# Mutating a nanobody against an HMA domain

The surface this nanobody covers is built around a beta strand of its target, an HMA domain-containing protein from the Microgenomates group. A helix and a loop lie on one side of that strand, and more of the beta sheet lies on the other.

Target sequence: MKTGRAEAEGADAEANSMSEPHIQTVRISGITCGACVRLITRKLSQMEEVDAVVSVDLNGLVHAAVNKTCTEEDFEQALTGTLYTVESIQ

Starting nanobody: QVQLQESGGGLVQAGGSLRVSCAASGRTSDDYNWAWFRQAPGKEREFLAAMIRGDRTVYGDSVRGRFTISRDYAKNSVDLQLDGLRPEDTAVYYCAATGPRNKVLYRDNLDYWGQGTQVTVSS

Backbone model:
């Protein structure tokens, strides 16, 4: 008889969603020039959670390929010591 | 030291499929980074997909679910399967590669580029 706990196994969605590589789109404030883009790209690429930065634009959108989903705090810690802050993650 | 050559482009009707390939010659390692981009007339080069360190795959939002990047070890190529093609997918498709320590897969930061292959999607 294998009933009782079998229900919990079917509801374990966490194993499916956050472990796959994906792109997070991060809006960063304070970007005004190409030098800003290079610095932000370098700082974010140093994160172990980030496999690659695949774009950064002058509107403050950064596309980062991550190996697990990062929070705003994670990205802000990478920007410590800069003038840039995370506005949102989309 | 590394030369990339795209192939497999052509003309296809909307809704159709193509497979573009990026053959590499020269010395690469199994953990190289590979990326596919495209550029339509009058537009900036757009990121499509990457195979990061020979393993992890990521896709741009515009192509997720329609394009698939894969490695063909027998042909020593990195391929991009283009499914569900639309007229707006018409572009020159470029592959690029760089060593495993370069985590910036963004335009001028990639060391090697192919010459591109034209994909044209008719309505």
């Amino acid at each position: 008889m294998k009933t009782g706990r079998a229900e919990a196994e079917g509801a374990d969605a966490e194993a499916n969603s956050m472990s796959e590589p994906h792109i997070q789109t991060v809006r960063i404030s304070g970007i005004t020039c190409g030098a800003c883009v290079r610095l932000i790209t370098r700082k974010l690429s140093q994160m172990e959670e980030v496999d690659a930065v695949v774009s950064v634009d002058l509107n403050g959108l950064v596309h980062a390929a991550v190996n697990k989903t990062c929070t705003e705090e994670d990205f802000e810690q990478a920007l410590t010591g800069t003038l840039y802050t995370v506005e949102s993650i989309q | 030291q590394v030369q990339l050559q795209e192939s497999g482009g052509g003309l296809v009707q909307a809704g159709g499929s193509l497979r573009v390939s990026c053959a590499a010659s020269g010395r690469t390692s199994d953990d190289y980074n590979w990326a596919w981009f495209r550029q339509a007339p009058g537009k900036e080069r757009e990121f499509l997909a990457a195979m990061i360190r020979g393993d992890r795959t990521v896709y741009g939002d515009s192509v997720r679910g329609r394009f698939t990047i894969s490695r063909d070890y027998a042909k020593n190529s990195v391929d991009l399967q283009l499914d569900g093609l639309r007229p707006e997918d018409t572009a020159v498709y470029y592959c690029a590669a760089t060593g495993p320590r370069n985590k910036v897969l963004y335009r001028d930061n990639l060391d090697y580029w192919g010459q591109g292959t034209q994909v044209t999607v008719s309505s």

At the outset, the binder's CDR3 runs along the target strand, pairing backbone to backbone with target Val53. CDR2 and framework residue Phe47 cover the neighboring patch, which includes target Ile23 and Asp51. Residues are numbered sequentially along each chain, not by an antibody scheme.

Every structure here is computed, and every gain, loss or tie is likewise an estimate, not a measurement. All mutations are in the binder, and each mutant is compared with the parent sequence, meaning the best design up to that point.

1. Val58 to Ser, Lys103 to Asp and Tyr106 to Val. Predicted affinity is much lower. In the parent sequence, Val58 rests against target Pro21, His22, Ile23 and Ala65, while Tyr106 lies over target Val54 and Ser55. Lys103 hydrogen-bonds to the backbone of target Ser45, Met47 and Val50. Aspartate cannot donate those bonds and would put a negative charge near target Asp51. That is a plausible cost, but all three sites change and the mutant has no reliable modelled placement.

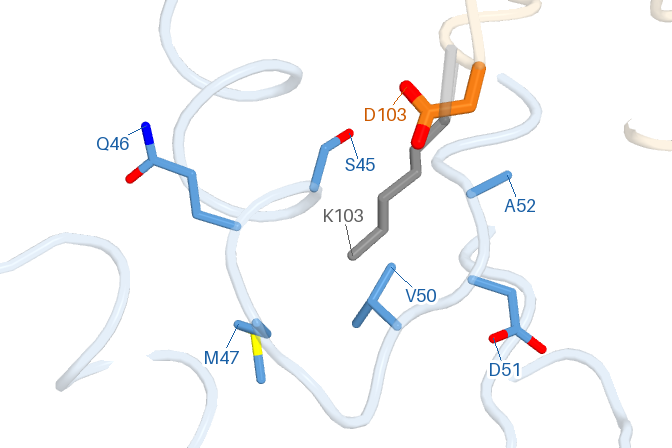
Lys103 to Asp near target Ser45, Met47, Val50 and Asp51, with the old side chain in gray, the new one in orange and target residues in blue. Each close-up shows one of several predicted models, with close polar atoms joined by dashes; the text counts only contacts that most of the models share.

2. Leu105 to Glu and Tyr106 to Phe. The predicted effect is strongly negative. Leu105 normally touches target Ala52, a nonpolar neighbor poorly suited to a charged glutamate. Phenylalanine keeps the ring at 106 but lacks the hydroxyl, the likely source of tyrosine's hydrogen bond to the backbone of target Val56. The binding arrangement is too uncertain to show which matters more.

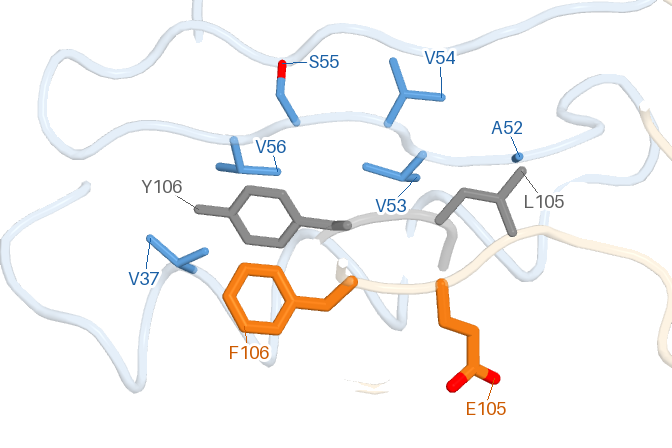
Leu105 to Glu and Tyr106 to Phe, overlaid on the parent's pose, near target Val37 and the strand from Ala52 to Val56.

3. Arg56 to Lys and Lys103 to Gln. This pair has lower predicted affinity. Arg56 forms a salt bridge with target Asp51 and touches target Pro21 and Asn67. Lysine keeps its charge but not its broad, flat tip, while glutamine at 103 gives up the charge that suits backbone carbonyls. Either could hurt, though no dependable pose emerges to check.

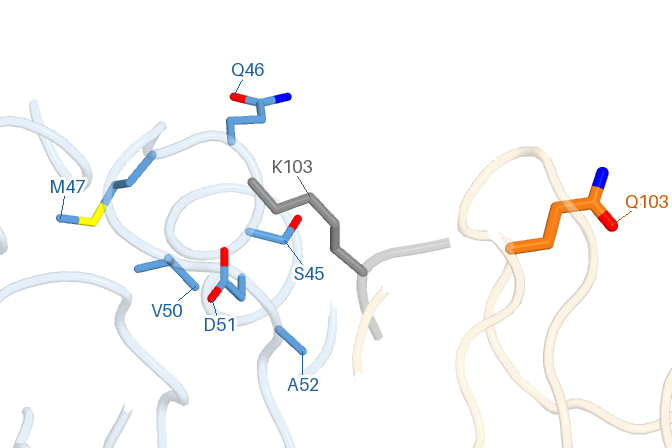
Lys103 to Gln, overlaid on the parent's pose, beside target Ser45, Met47, Val50 and Asp51.

4. Thr57 to Ala and Tyr106 to Leu. Predicted affinity is higher, and this mutant becomes the parent sequence. Position 57 only grazes target Pro21, before and after. Leu106 gives up the hydrogen bond to target Val56 but lies against target Val54, Ser55 and Val56. A good nonpolar fit may be worth more than that bond, although the two mutations are not separated. The gain comes even as Phe47 loses touch with target Ile23, and Val58 with target Pro21 and His22.

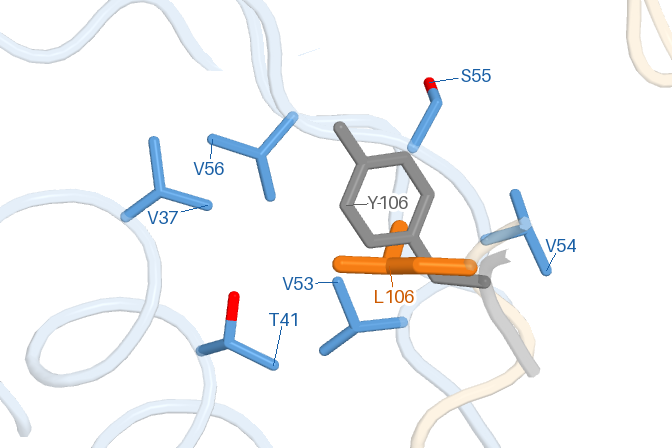
Tyr106 to Leu among target Val37, Thr41 and the strand from Val53 to Val56.

5. Pro100 to Ala, Arg101 to Gly and Lys103 to Gly. Here predicted affinity is far lower. Neither Pro100 nor Arg101 has a lasting contact with the target, but glycine at 103 removes the side chain that bonds to the target backbone. Losing a proline and adding two glycines probably also loosens CDR3. The mutant cannot be placed on the target with confidence.

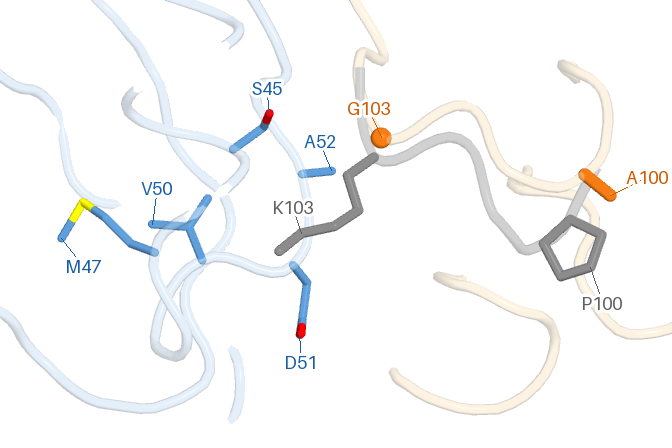
Lys103 to Gly and Pro100 to Ala, with target Ser45, Met47, Val50, Asp51 and Ala52.

6. Arg56 to His and Lys103 to Gln. The predicted effect is large and negative. Histidine is shorter than arginine and mostly uncharged, so it is unlikely to keep the salt bridge to target Asp51. Together with Gln103, it strips two positive charges from around that aspartate. Again the pose is unresolved, so this explanation is an inference.

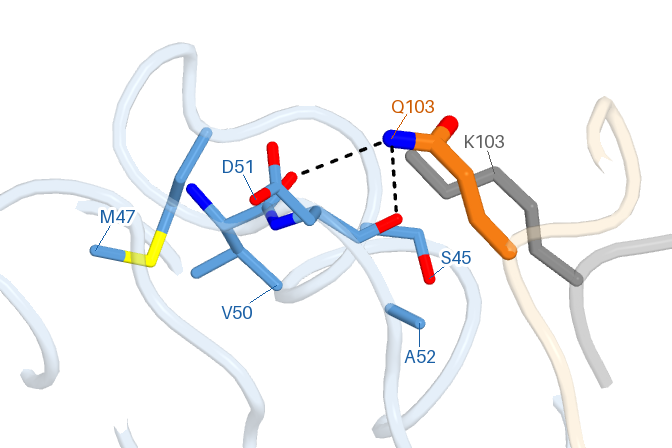
Lys103 to Gln next to target Ser45, Met47, Val50, Asp51 and Ala52.

7. Gly54 to Arg. On its own, this mutation gives lower predicted affinity. Neither residue makes a persistent contact with the target, and the neighboring binder residue Arg53 actually gains a salt bridge to target Asp51. The contacts do not explain the loss.

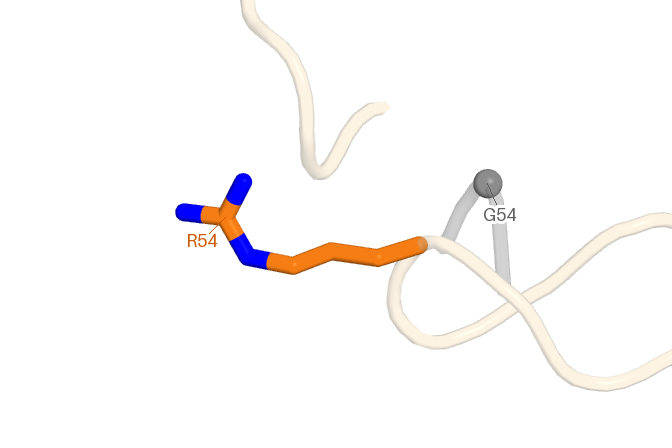
Gly54 to Arg, with no target residue near enough to draw.

8. Leu105 to Asn and Leu106 to Ser. The predicted effect is negative. In the parent sequence, these leucines cover target Ala52, Val54, Ser55 and Val56, and the backbone of Leu105 pairs with target Val53. Neither polar replacement holds on to the target, and the binder adopts a different pose. Nonpolar side chains here seem to help keep the strands paired.

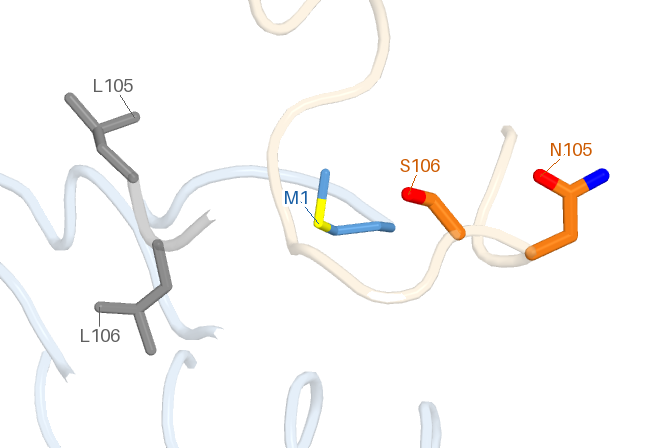
Leu105 to Asn and Leu106 to Ser, with the parent laid onto the new pose and target Met1 drawn.

9. Ile52 to Leu and Val104 to Thr. Predicted affinity comes out higher, and both mutations are carried forward. Leu52 stays against target Ala52 but drops the contact with target Asp51, while Thr104 touches target Thr41 just as valine did. Elsewhere, Phe47 regains target Ile23, and Val58 regains target Pro21 and His22. The pair may let the binder settle more closely onto the sheet.

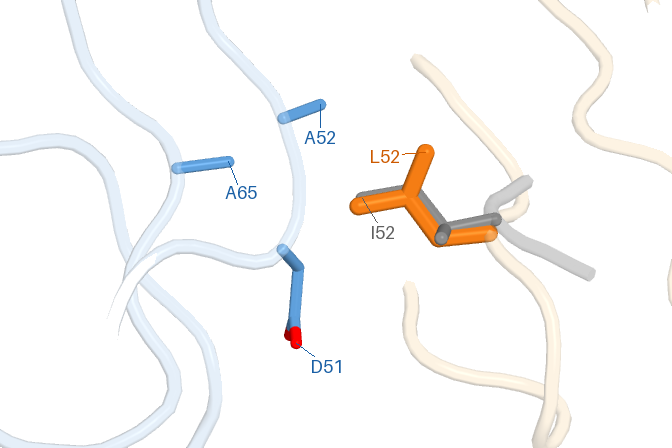
Ile52 to Leu beside target Asp51, Ala52 and Ala65.

10. Arg107 to Pro. The predicted effect is positive, so proline joins the parent sequence. Position 107 has no regular contact with the target in either form, leaving the gain unexplained by contacts. Proline restricts the backbone, and it may steady CDR3 just past the two leucines.

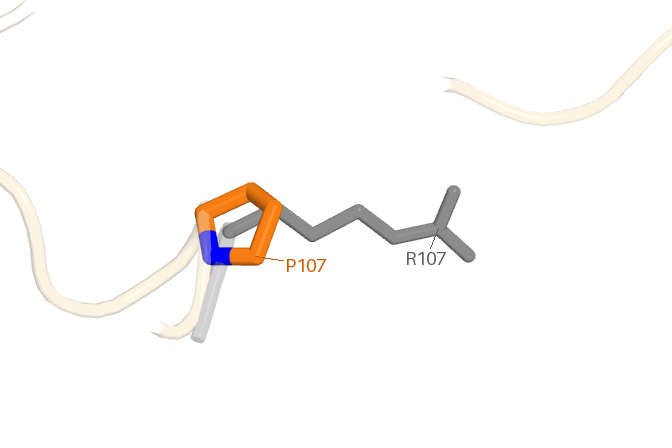
Arg107 to Pro, with no target residue in drawing range.

11. Leu52 to Phe and Lys103 to His. Predicted affinity is about the same, and the parent sequence stays. The larger Phe52 reaches target Asp51 and Ala65 as well as Ala52. His103 keeps the hydrogen bond to the backbone of target Val50 and the pairing with target Val53, but loses the bonds to target Ser45 and Met47. Leu106 also slips off target Val53. Gains and losses may cancel, and lysine is evidently replaceable in this combination.

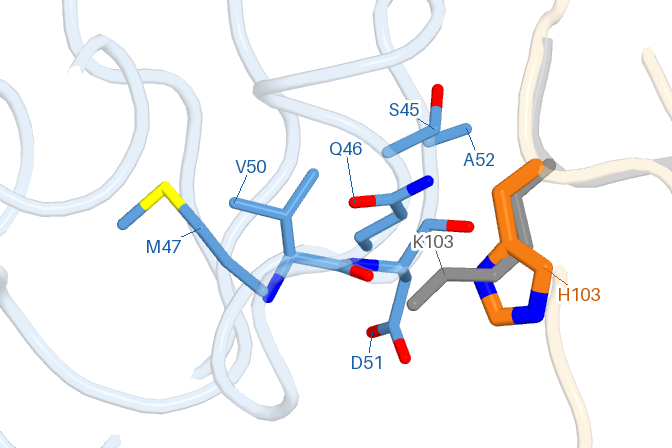
Lys103 to His near target Ser45, Met47, Val50 and Asp51.

12. Gly54 to Arg, now on the updated parent sequence. The predicted effect is neutral, and the mutation is not kept. The pose shifts, but Arg54 still finds no stable partner on the target. Compared with mutant 7, this suggests that its effect depends on the surrounding sequence.

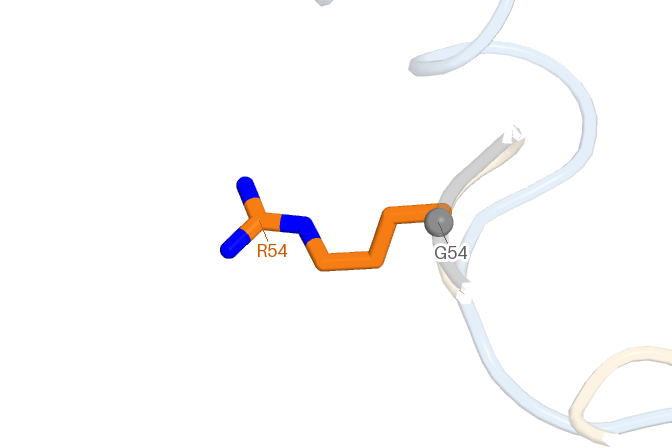
Gly54 to Arg, with the parent laid onto the new pose and no target residue close enough to show.

13. Gly54 to Arg, Thr98 to Ile and Asn102 to Arg. Together they give higher predicted affinity and form the new parent sequence. None of these positions consistently touches the target, before or after. The pose shifts, however: Arg56 picks up target Asn67, the backbone of Lys103 hydrogen-bonds to target Ser45, and Thr104 leaves target Thr41. The benefit looks indirect. Since Arg54 alone was neutral, it probably needs at least one of the other two mutations.

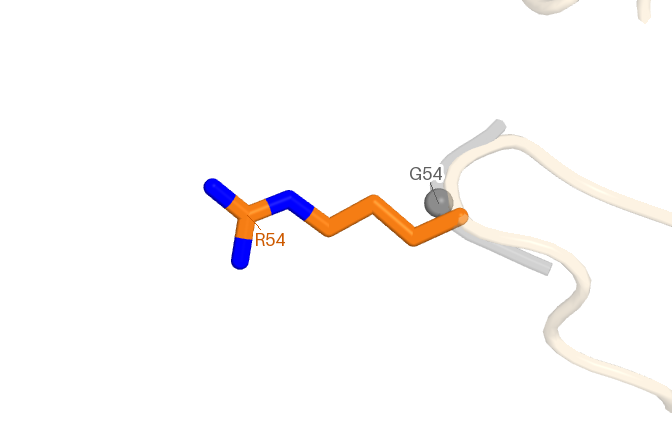
Gly54 to Arg, shown without target residues because none lies close by.

14. Trp34 to Tyr, Val58 to Thr and Leu110 to Met. Predicted affinity is sharply lower. Threonine is about the size of valine but swaps a methyl for a hydroxyl. It keeps only target Ala65, losing target Pro21, His22 and Ile23, and Phe47 loses target Ile23 too. This largely nonpolar patch may suit a hydroxyl poorly. Positions 34 and 110 stay off the target but could contribute by altering how the binder's loops are supported.

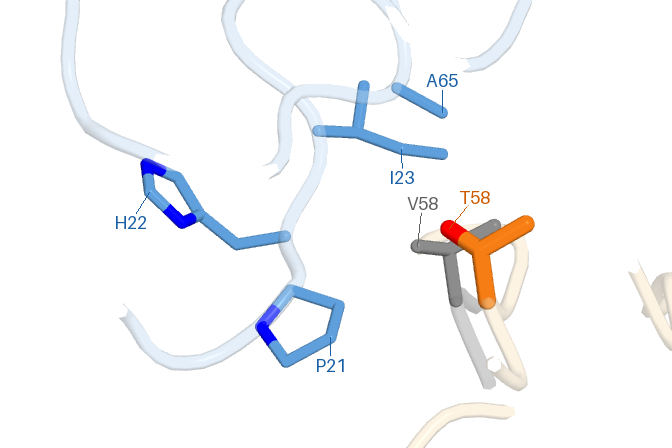
Val58 to Thr facing target Pro21, His22, Ile23 and Ala65.

15. Arg53 to Lys and Leu106 to Phe. For this mutant the predicted effect is negative. Arg53 forms a salt bridge with target Asp51 in the parent sequence, whereas lysine only brushes it. Phe106 keeps leucine's contacts and adds target Val37, Thr41 and Val56, yet the backbone of Lys103 loses its bond to target Ser45. The wider contact apparently fails to offset the lost polar interactions, or the ring itself nudges CDR3 out of place.

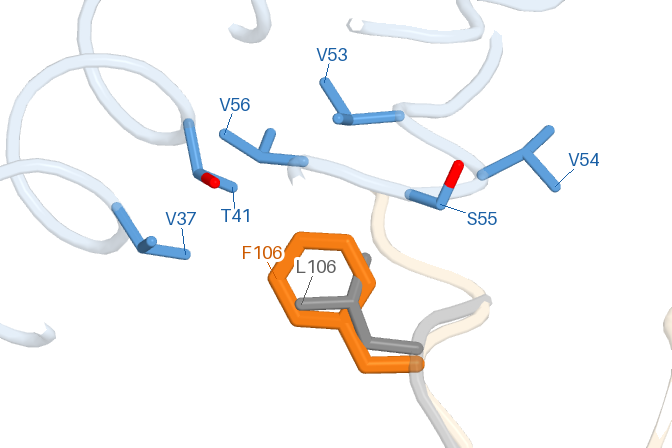
Leu106 to Phe, with the parent laid onto the new pose, among target Val37, Thr41 and Val53 to Val56.

16. Leu52 to Val and Leu106 to Val. Predicted affinity ends up much lower. Val52 keeps target Asp51 but loses target Ala52, and Val106 keeps target Val53 and Ser55 but loses target Val54. Arg53 gains some contact with target Asp51, which does not make up the difference. Both valines remain nonpolar, so the likely problem is their shorter reach.

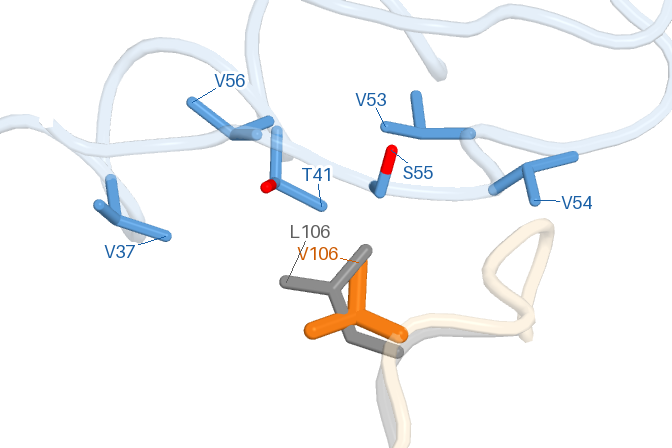
Leu106 to Val near target Val37, Thr41 and the strand from Val53 to Val56.

The best design overall is mutant 13, with much higher predicted affinity than the starting nanobody and a confidently modelled interface. It carries Ile52 to Leu, Gly54 to Arg, Thr57 to Ala, Thr98 to Ile, Asn102 to Arg, Val104 to Thr, Tyr106 to Leu and Arg107 to Pro.

Final nanobody: QVQLQESGGGLVQAGGSLRVSCAASGRTSDDYNWAWFRQAPGKEREFLAAMLRRDRAVYGDSVRGRFTISRDYAKNSVDLQLDGLRPEDTAVYYCAAIGPRRKTLLPDNLDYWGQGTQVTVSS

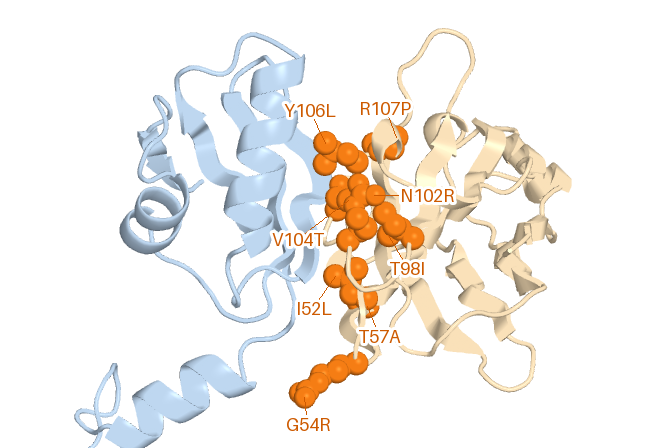
The final complex, with the target in pale blue, the binder in pale orange and side chains that differ from the start as orange spheres.

So what does this target want from a binder? The predictions favor a CDR3 that pairs with target Val53 through the backbones of positions 103 and 105, with leucines at 105 and 106 covering the strand. At 103 they favor a hydrogen-bond donor for the backbone around target Ser45, Met47 and Val50. Lysine serves well, and histidine is tolerated alongside Phe52. Arginines at 53 and 56 pair with target Asp51, while nonpolar Phe47, Leu52 and Val58 cover the sheet around target Ile23, Ala52, Val54 and Ala65. Positions away from the interface matter too, as Pro107 shows.

The predictions disfavor mutants with polar residues at 58, 105 or 106, with Asp, Gln or Gly at 103, or with either of those arginines replaced. They also disfavor those with valine at 52, or with valine or phenylalanine at 106. Each of these warnings comes from mutations made in combination, so the overall pattern is firmer than the verdict on any single residue.